What One Face of an RNase H Family Protein Asks of a Binder

A tryptophan is the landmark of this site: a broad, flat, mostly greasy side chain on a helix, with a second tryptophan and a tyrosine close by and several lysines around them. The protein that carries it is an RNase H family protein from Lactobacillus delbrueckii, and the binder facing it is a small designed protein of 69 residues. Structures and outcomes here are all computed; nobody has tested these effects in the laboratory, so whether any design really binds is unknown.

Target sequence: MEMTAFLESLKKLEQLGLTQQTLLFVLNSQYVIKSVSDTKDGPAWMKSWKKRDWKTANGKPVANQELWQDIDRELDKFDSSKLKFAWLRSTVSDAGSDFVDSLLIKRMDE
Starting binder sequence: QSYNAVIYWVKAKSLDELAKKLGPVLEKVDIEQSGDEFAIIVENEKDFEAVKKILEENGYEVEEEYVSQ

In silico complex, binder last:
């Protein structure tokens, strides 16, 4: 749900006309954040996947490639310099009840 | 086209050393690096336990992240 929730949030933000807003995505997935955003530990993994024709560093097709390609197409509609990401580590143990709370989006004025 | 995947986060000295330790399961995973940590991405649920077991047998501290479509 984490990848799909992020993709659907991008589509909804586009539908609402907010693609040029400064937006903070709060995610509970390091995998999604590291894939799509530059962090202090390195550039977005997707930049490398695209350069390698969607191959990982060890030469295999990127896992979830089609979904990542959909995310990439939606992200192209946004001003990447205005998108911010924060990781919220979850300690909640009720997997069923926490599944839909994997994503929070805040609109920011900057 | 729902996917179930797990990410095993580990600290390792290098990609080469991690790949040697993974040995027989190396072909079943994707590996990405973030600083001093490595994400070992396992897409096939049948491989989750085998990959985890090898990492633990080689002394890695494993943090799990489950991801679905």
């Amino acid at each position: 749900m984490e990848m799909t929730a992020f993709l659907e949030s991008l589509k909804k933000l586009e539908q609402l006309g907010l693609t040029q807003q400064t937006l903070l995505f709060v995610l509970n997935s390091q995998y999604v954040i590291k894939s799509v955003s530059d962090t202090k530990d390195g550039p977005a993994w997707m930049k490398s996947w695209k350069k390698r024709d969607w191959k990982t560093a060890n030469g295999k097709p990127v896992a979830n490639q089609e979904l990542w390609q959909d995310i990439d197409r939606e992200l192209d509609k946004f001003d990447s310099s205005k998108l911010k990401f924060a990781w919220l580590r979850s300690t909640v143990s009720d997997a069923g009840s926490d599944f839909v709370d994997s994503l929070l989006i805040k609109r920011m004025d900057e | 086209q729902s996917y179930n995947a797990v990410i095993y986060w580990v600290k390792a000295k290098s990609l080469d050393e991690l790949a040697k330790k993974l040995g027989p399961v190396l072909e079943k995973v994707d590996i990405e690096q973030s600083g001093d940590e490595f994400a070992i991405i396992v897409e096939n649920e049948k491989d989750f336990e085998a990959v985890k077991k090898i990492l633990e047998e080689n002394g890695y501290e494993v943090e799990e992240e489950y991801v679905s479509q």

The landmark is the target's Trp45. Trp49, Tyr31 and Lys34 also lie on target helices, while Ser29, Asp41, Asn58, Ala63 and Asn64 sit in target loops. The binder meets this surface with its strands and the loops joining them. Each variant below changes one binder residue in the running best, which at first is the starting design. Try to guess each answer before reading it.

Q: Binder Gln33 sits on strand 2, and its backbone hydrogen-bonds to target Trp45. What happens with the mutation Gln33→Asp, which shortens the side chain and makes it negative?

A: The variant ranks worse, so Gln33 stays. The backbone bond to Trp45 survives, and the new side chain finds no partner of its own. Nearby, binder Asp30 loses its hydrogen bond to the backbone of target Ala63, while binder Ile31 gains contacts with Asn58. The lost bond may contribute, but the contacts don't settle the cause.

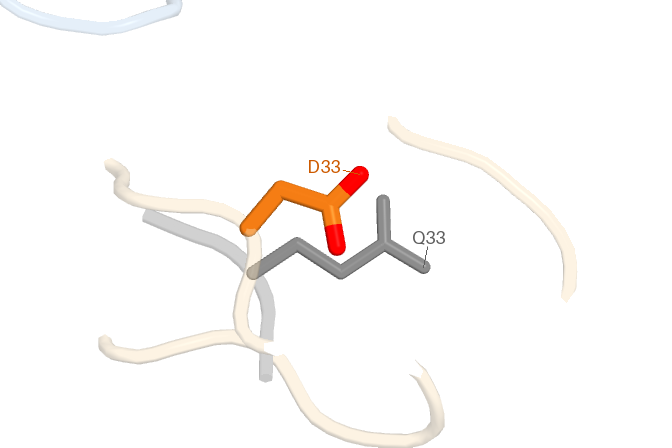
Close-up of the binder mutation Gln33→Asp, old side chain gray and new one orange; target residues are blue in these views, but none is close enough to be drawn here. Only one of the repeated predictions is pictured each time, with dashes for its possible hydrogen bonds; the text follows the consensus of the predictions, so the two can differ.

Q: Binder Ile7, on strand 1, rests against the ring of target Tyr31. Does Ile7→Phe, which offers ring against ring, suit this spot?

A: The predicted effect is strongly negative, and Ile7 is kept. The model no longer settles on a trustworthy complex, so there are no new contacts to read. Phenylalanine is also greasy, so a likely problem is its larger, flat shape in a space that accepts isoleucine.

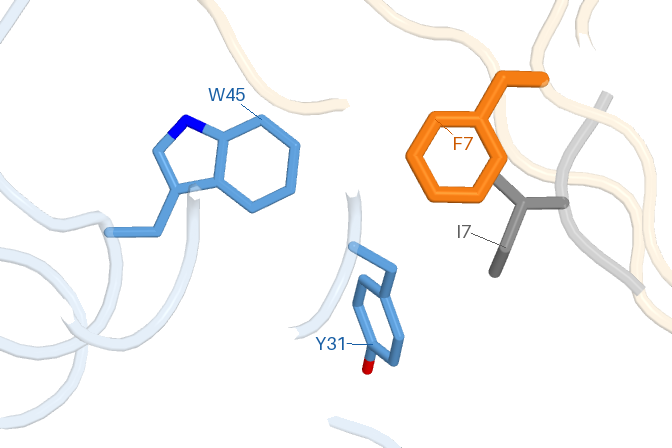
Close-up of the binder mutation Ile7→Phe, with target Tyr31 and Trp45.

Q: Binder Gly35 lies in the loop after strand 2 and only grazes target Asp41. What does Gly35→Glu do, adding a long, negative side chain?

A: This variant is predicted to bind more weakly, and the running best is unchanged. Glu35 now lies against Asp41, and both are negative, so repulsion is a likely reason. The neighborhood also rearranges: binder Ser34 swaps its hydrogen bond with Lys34 for one with Trp45, and binder Val67 no longer packs against Met3.

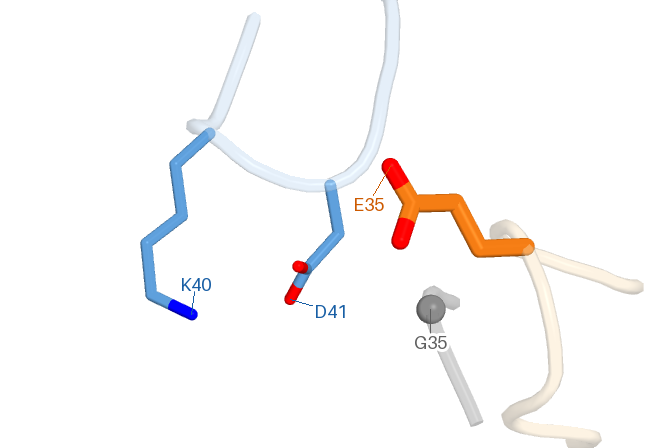
Close-up of the binder mutation Gly35→Glu, with target Lys40 and Asp41.

Q: Binder Glu32, on strand 2, lies against target Trp45 and Trp49 and hydrogen-bonds to Trp49. What follows from Glu32→Asn, which is shorter and uncharged but still polar?

A: Predicted affinity increases, and Asn32 is carried forward. On paper the contacts shrink: Asn32 keeps its packing on Trp45, the contacts with Trp49 are not seen in this model, and binder Asp30 loses its bond to the backbone of Ala63. One plausible reading is that a full negative charge is costly beside two large aromatic side chains, and asparagine avoids that cost.

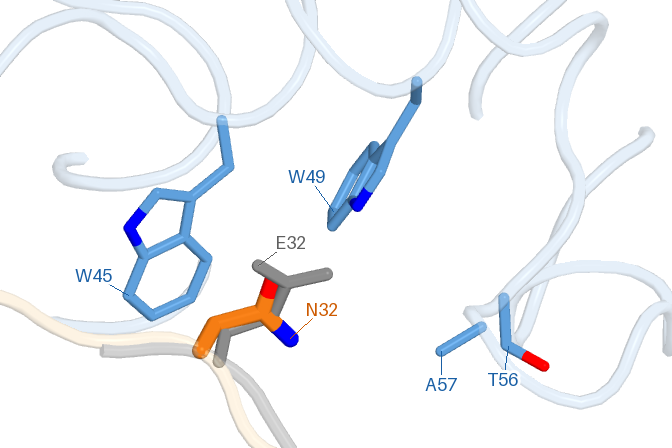
Close-up of the binder mutation Glu32→Asn, with target Trp45, Trp49, Thr56 and Ala57.

Q: Binder Lys11, on strand 1, has no lasting contact with the target. Can Lys11→Arg, one positive side chain for another, matter?

A: It ranks better, and Arg11 joins Asn32 in the running best. Yet Arg11 has no lasting contact with the target either, so the contacts don't explain the gain.

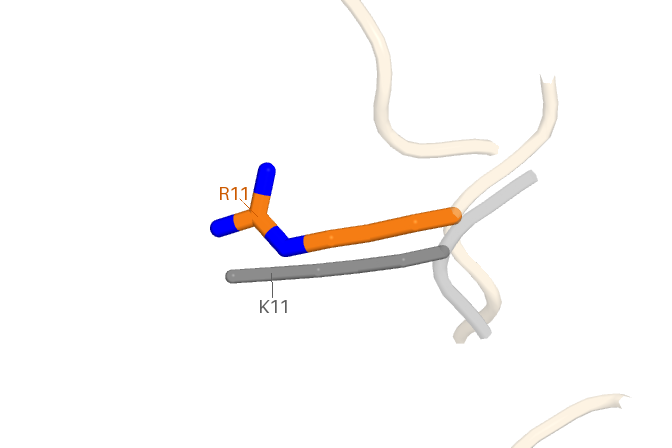
Close-up of the binder mutation Lys11→Arg, with no target residue close enough to be drawn.

Q: Binder Trp9, on strand 1, packs against target Gln30 and Trp45. What does Trp9→Phe do, keeping an aromatic ring but a smaller one?

A: There is a large predicted loss, and Trp9 stays. Phe9 still reaches Gln30 and Trp45, and Lys34 too, but the whole binder shifts on the target. Binder Gln33 loses its backbone bond to Trp45 and Ser34 its bond to Lys34, while Arg11 gains a salt bridge with Asp41. The smaller ring probably fills the space less well and fails to hold the original placement.

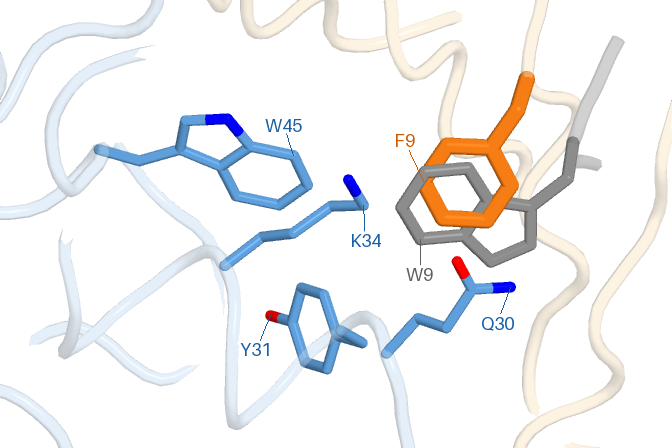
Close-up of the binder mutation Trp9→Phe, with target Gln30, Tyr31, Lys34 and Trp45.

Q: Binder Val29 sits in the loop leading into strand 2, just brushing target Asn58. How does Val29→Gln fare, trading a greasy side chain for a longer polar one?

A: The variant ranks far worse, and Val29 is retained. Gln29 makes no lasting contact with the target. Elsewhere binder Asp30 regains its bond to the backbone of Ala63, and Ile41 packs on Tyr31 and Ala63. Those changes look favorable, so the contacts don't account for so large a loss.

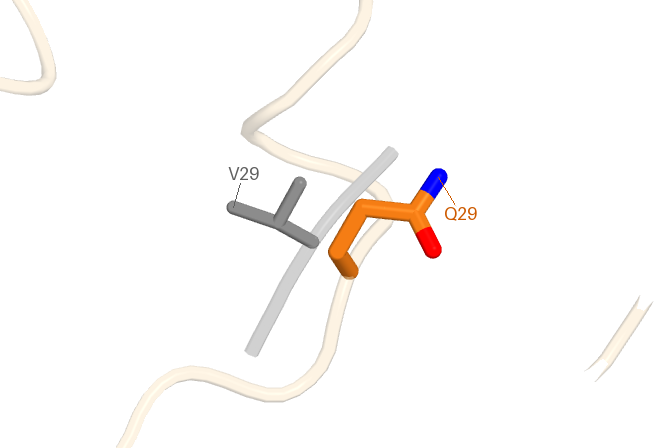
Close-up of the binder mutation Val29→Gln, with no target residue close enough to be drawn.

Q: Binder Ala39, on strand 3, packs against target Trp45. What happens with Ala39→Gly, which removes the side chain altogether?

A: The predicted effect is positive, and Gly39 enters the running best alongside Asn32 and Arg11. Gly39 itself scarcely meets Trp45. Binder Trp9, however, now packs on Lys34 as well, and the backbone of Gln69 bonds to Thr4, though Ser68 loses a bond to the backbone of Met1. Perhaps the smaller residue leaves more room for its neighbors around Trp45.

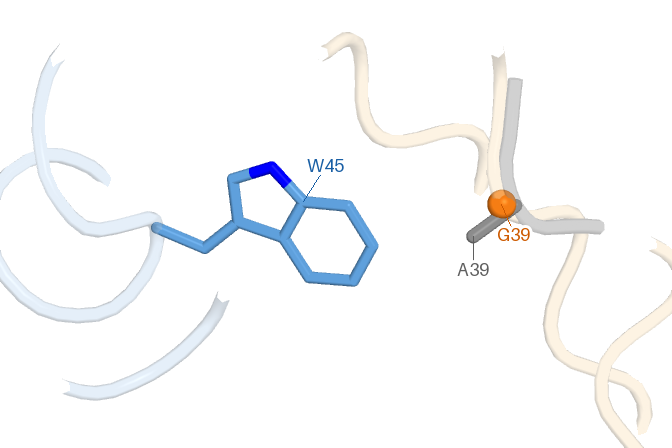
Close-up of the binder mutation Ala39→Gly, with target Trp45.

Q: Binder Glu65, on strand 4, hydrogen-bonds to target Ser29 and to the backbone of Tyr31, and packs against both residues. Can Glu65→His, still polar but with a ring and no negative charge, do the same work?

A: This variant is predicted to bind far more weakly, and Glu65 remains. No dependable complex emerges, so no new contacts can be described. Histidine can hydrogen-bond, but it probably cannot reproduce the pair of bonds made by glutamate's negative group.

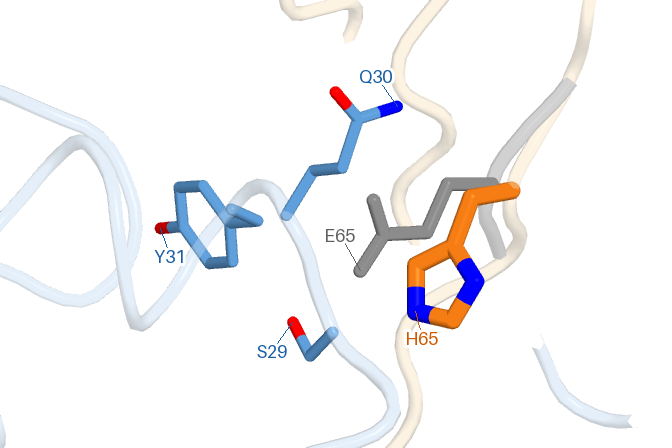
Close-up of the binder mutation Glu65→His, laid onto the earlier design's pose, with target Ser29, Gln30 and Tyr31.

Q: Binder Asn4, at the start of strand 1, hydrogen-bonds to target Asn64. What does Asn4→Tyr bring, with a large ring that can still hydrogen-bond?

A: It ranks worse, so Asn4 holds its place. Tyr4 packs on Asn64 and bonds to its backbone, a fair local exchange. Meanwhile binder Gln69 loses its backbone bond to Thr4 and its packing on Leu67. The bulkier side chain may disturb the binder's tail, costing more than it adds.

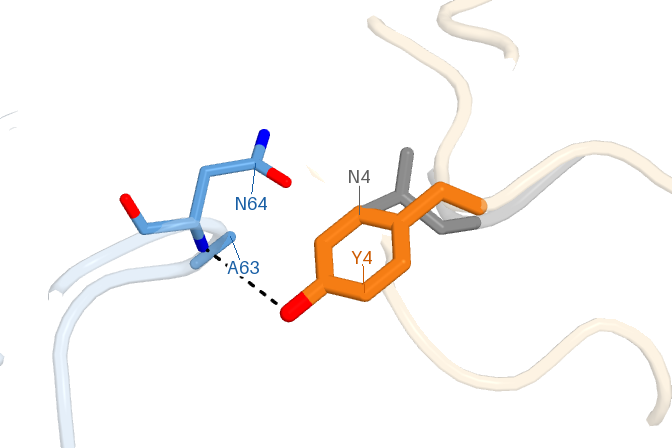
Close-up of the binder mutation Asn4→Tyr, with target Ala63 and Asn64.

Q: Binder Ser34, at the end of strand 2, packs against target Lys34 and hydrogen-bonds to it. What if Ser34→Ala removes the hydroxyl and little else?

A: Predicted affinity decreases sharply, and Ser34 is kept. The model finds no convincing placement for the binder, so the new contacts are unknown. Alanine is similar in size but cannot make the side-chain hydrogen bond to Lys34, which is the likeliest reason.

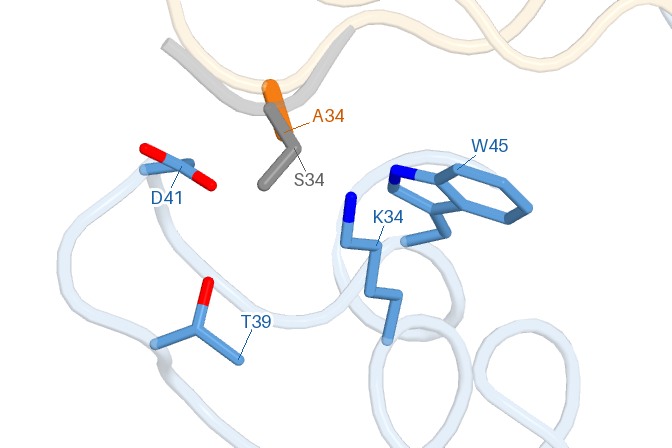
Close-up of the binder mutation Ser34→Ala, with target Lys34, Thr39, Asp41 and Trp45.

Q: Binder Ala5, on strand 1, has no lasting contact with the target. Does Ala5→Ser, adding a small polar group, make a difference?

A: The two rank about the same, and Ala5 stays. Ser5 just grazes Asn64, while neighboring Asn4 loses its hydrogen bond to that residue. The small new touch and the lost bond may roughly offset each other.

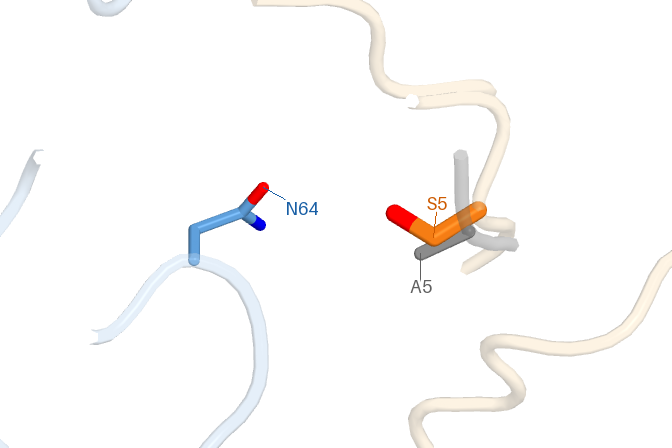
Close-up of the binder mutation Ala5→Ser, with target Asn64.

Q: Trp9→Phe returns, now with Gly39 beside it and Trp9 packing on target Gln30, Lys34 and Trp45. Does the changed setting alter the answer?

A: Again the variant ranks far worse, and Trp9 stays. Phe9 touches the same three residues, but the binder shifts once more. The bonds from Asn4 to Asn64, and from the backbones of Glu27 and Gln33 to Asn58 and Trp45, disappear. Arg11 gains a salt bridge with Asp41 but also comes near the like-charged Lys40. As before, the smaller ring probably cannot hold the binder in place.

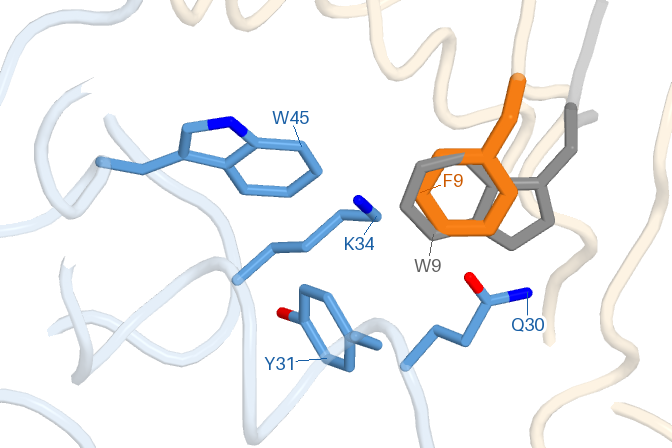
Close-up of the binder mutation Trp9→Phe in the later running best, with target Gln30, Tyr31, Lys34 and Trp45.

Q: Binder Leu26 sits in the loop before strand 2, where its backbone hydrogen-bonds to target Asn58. What does Leu26→Ile change?

A: No clear change is predicted, and Leu26 is kept. The backbone bond to Asn58 remains. That fits a position where the backbone makes the contact and the two greasy side chains are alike in size.

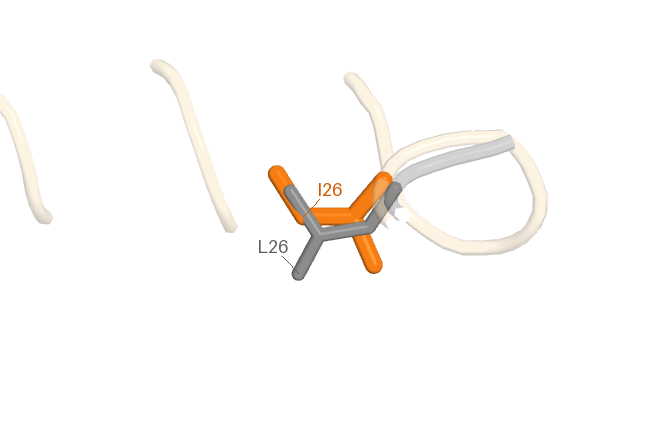
Close-up of the binder mutation Leu26→Ile, with no target residue close enough to be drawn.

Q: Next door, binder Glu27 also bonds to target Asn58 through its backbone. What does Glu27→Asp do, keeping the charge on a shorter side chain?

A: The predicted effect is neutral, and Glu27 stays. The backbone now bonds to Lys60 as well as Asn58, and binder Ser68 bonds to the backbone of Met1. These additions bring no predicted gain, perhaps because the main contact here was already in place.

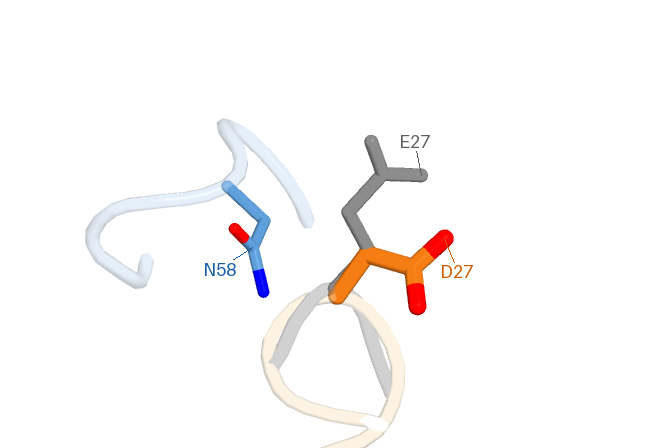
Close-up of the binder mutation Glu27→Asp, with target Asn58.

Q: In the running best, binder Asn32 packs on target Trp45 and Trp49 and hydrogen-bonds to Trp49. What if Asn32→Glu restores the original residue, now with Arg11 and Gly39 present?

A: A large predicted loss follows, and Asn32 stays. Glu32 looks busy: it keeps the tryptophan contacts and adds a salt bridge with Arg52 and a bond to the backbone of Ala57. But Ser34 loses its bond to Lys34, and Glu27 its backbone bond to Asn58. The cost of placing a charge beside the tryptophans again fits, and the new contacts apparently don't repay it.

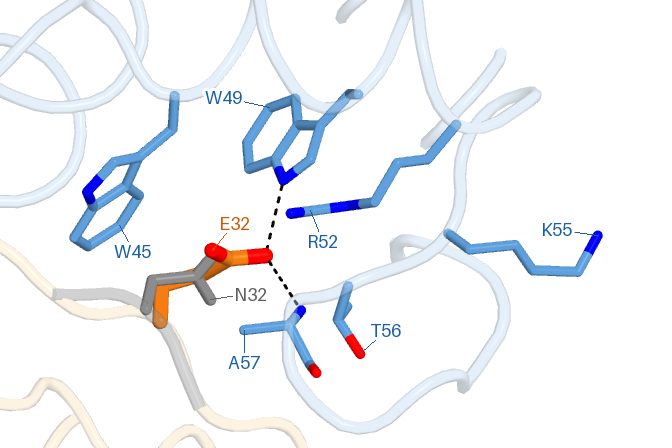
Close-up of the binder mutation Asn32→Glu, with target Trp45, Trp49, Arg52, Lys55, Thr56 and Ala57.

Q: Binder Ile41, on strand 3, lightly touches target Tyr31, Trp49 and Ala63. Does Ile41→Trp, with far more surface, improve on that?

A: It ranks far worse, and Ile41 remains. Trp41 does pack on Tyr31 and Ala63, yet Asn4 loses its bond to Asn64, and the backbone bonds from Glu27 to Asn58 and Gln33 to Trp45 vanish. The side chain is probably too big for the space, pushing other contacts out of place.

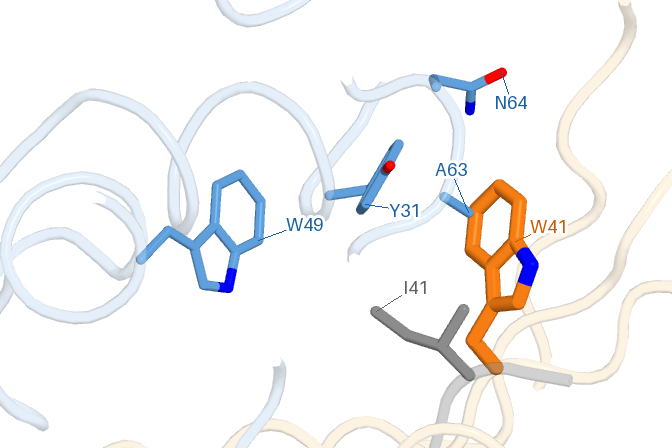
Close-up of the binder mutation Ile41→Trp, with target Tyr31, Trp49, Ala63 and Asn64.

Q: Binder Glu65 still bonds to target Ser29 and the backbone of Tyr31. What happens with Glu65→Ile, which is greasy and uncharged?

A: The variant is predicted to bind much more weakly, and Glu65 is retained. Once more the model gives no reliable complex. Isoleucine's side chain cannot hydrogen-bond, so both of glutamate's bonds would be lost.

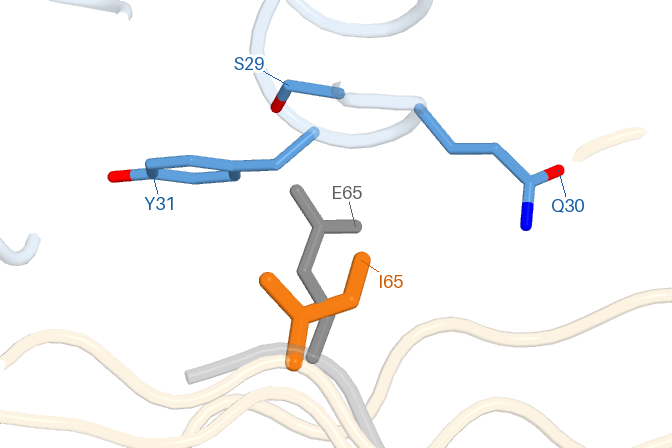
Close-up of the binder mutation Glu65→Ile, laid onto the earlier design's pose, with target Ser29, Gln30 and Tyr31.

Q: Binder Glu27 bonds to target Asn58 through its backbone. Does Glu27→Gln, which removes the charge at nearly the same size, matter?

A: It ranks about the same, and the running best stands. The backbone bond persists, and Ser68 again bonds to the backbone of Met1. The side chain's charge seems to matter little here.

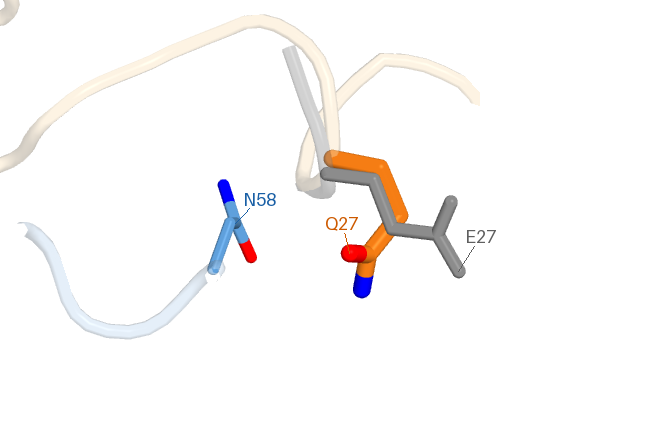
Close-up of the binder mutation Glu27→Gln, with target Asn58.

The overall best is therefore the design with Asn32, Arg11 and Gly39, which ranks far better than the starting design.

Final binder sequence: QSYNAVIYWVRAKSLDELAKKLGPVLEKVDINQSGDEFGIIVENEKDFEAVKKILEENGYEVEEEYVSQ

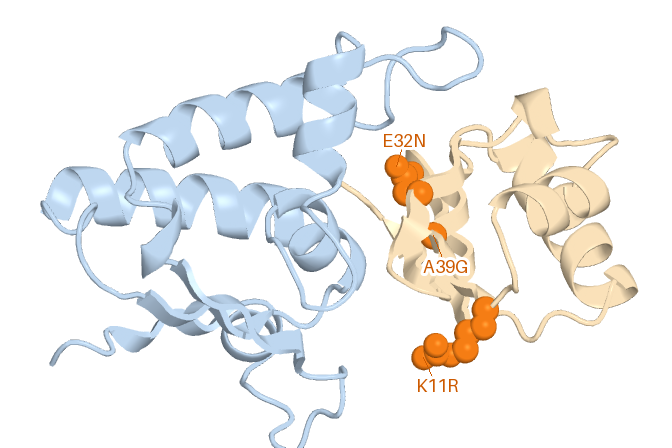
The whole final complex, target pale blue and binder pale orange, with the side chains that differ from the start as orange spheres.

What does this target want from a binder? Around target Trp45, the predictions favor a full-sized tryptophan at binder position 9; phenylalanine fails there in both settings. They favor a small residue at position 39, with glycine ahead of alanine, and an uncharged polar one at position 32, where asparagine twice outranks glutamate despite glutamate's contacts. Near Tyr31, isoleucine suits positions 7 and 41, and the larger aromatic residues tried there do badly.

At the edges, hydrogen bonding appears to count. Glutamate at position 65 serves Ser29 and the backbone of Tyr31, and neither histidine nor isoleucine replaces it. Serine at position 34 answers Lys34, and asparagine at position 4 suits Asn64 better than tyrosine does. Near Asp41, avoid adding negative charge at position 35. Positions 26 and 27 meet Asn58 through the backbone and tolerate the similar side chains tried.

Some preferences remain unexplained: arginine over lysine at position 11, valine over glutamine at 29, and glutamine over aspartate at 33. The broader caution is that added contacts don't guarantee a better prediction. A new side chain should fit the space and leave the surrounding contacts intact.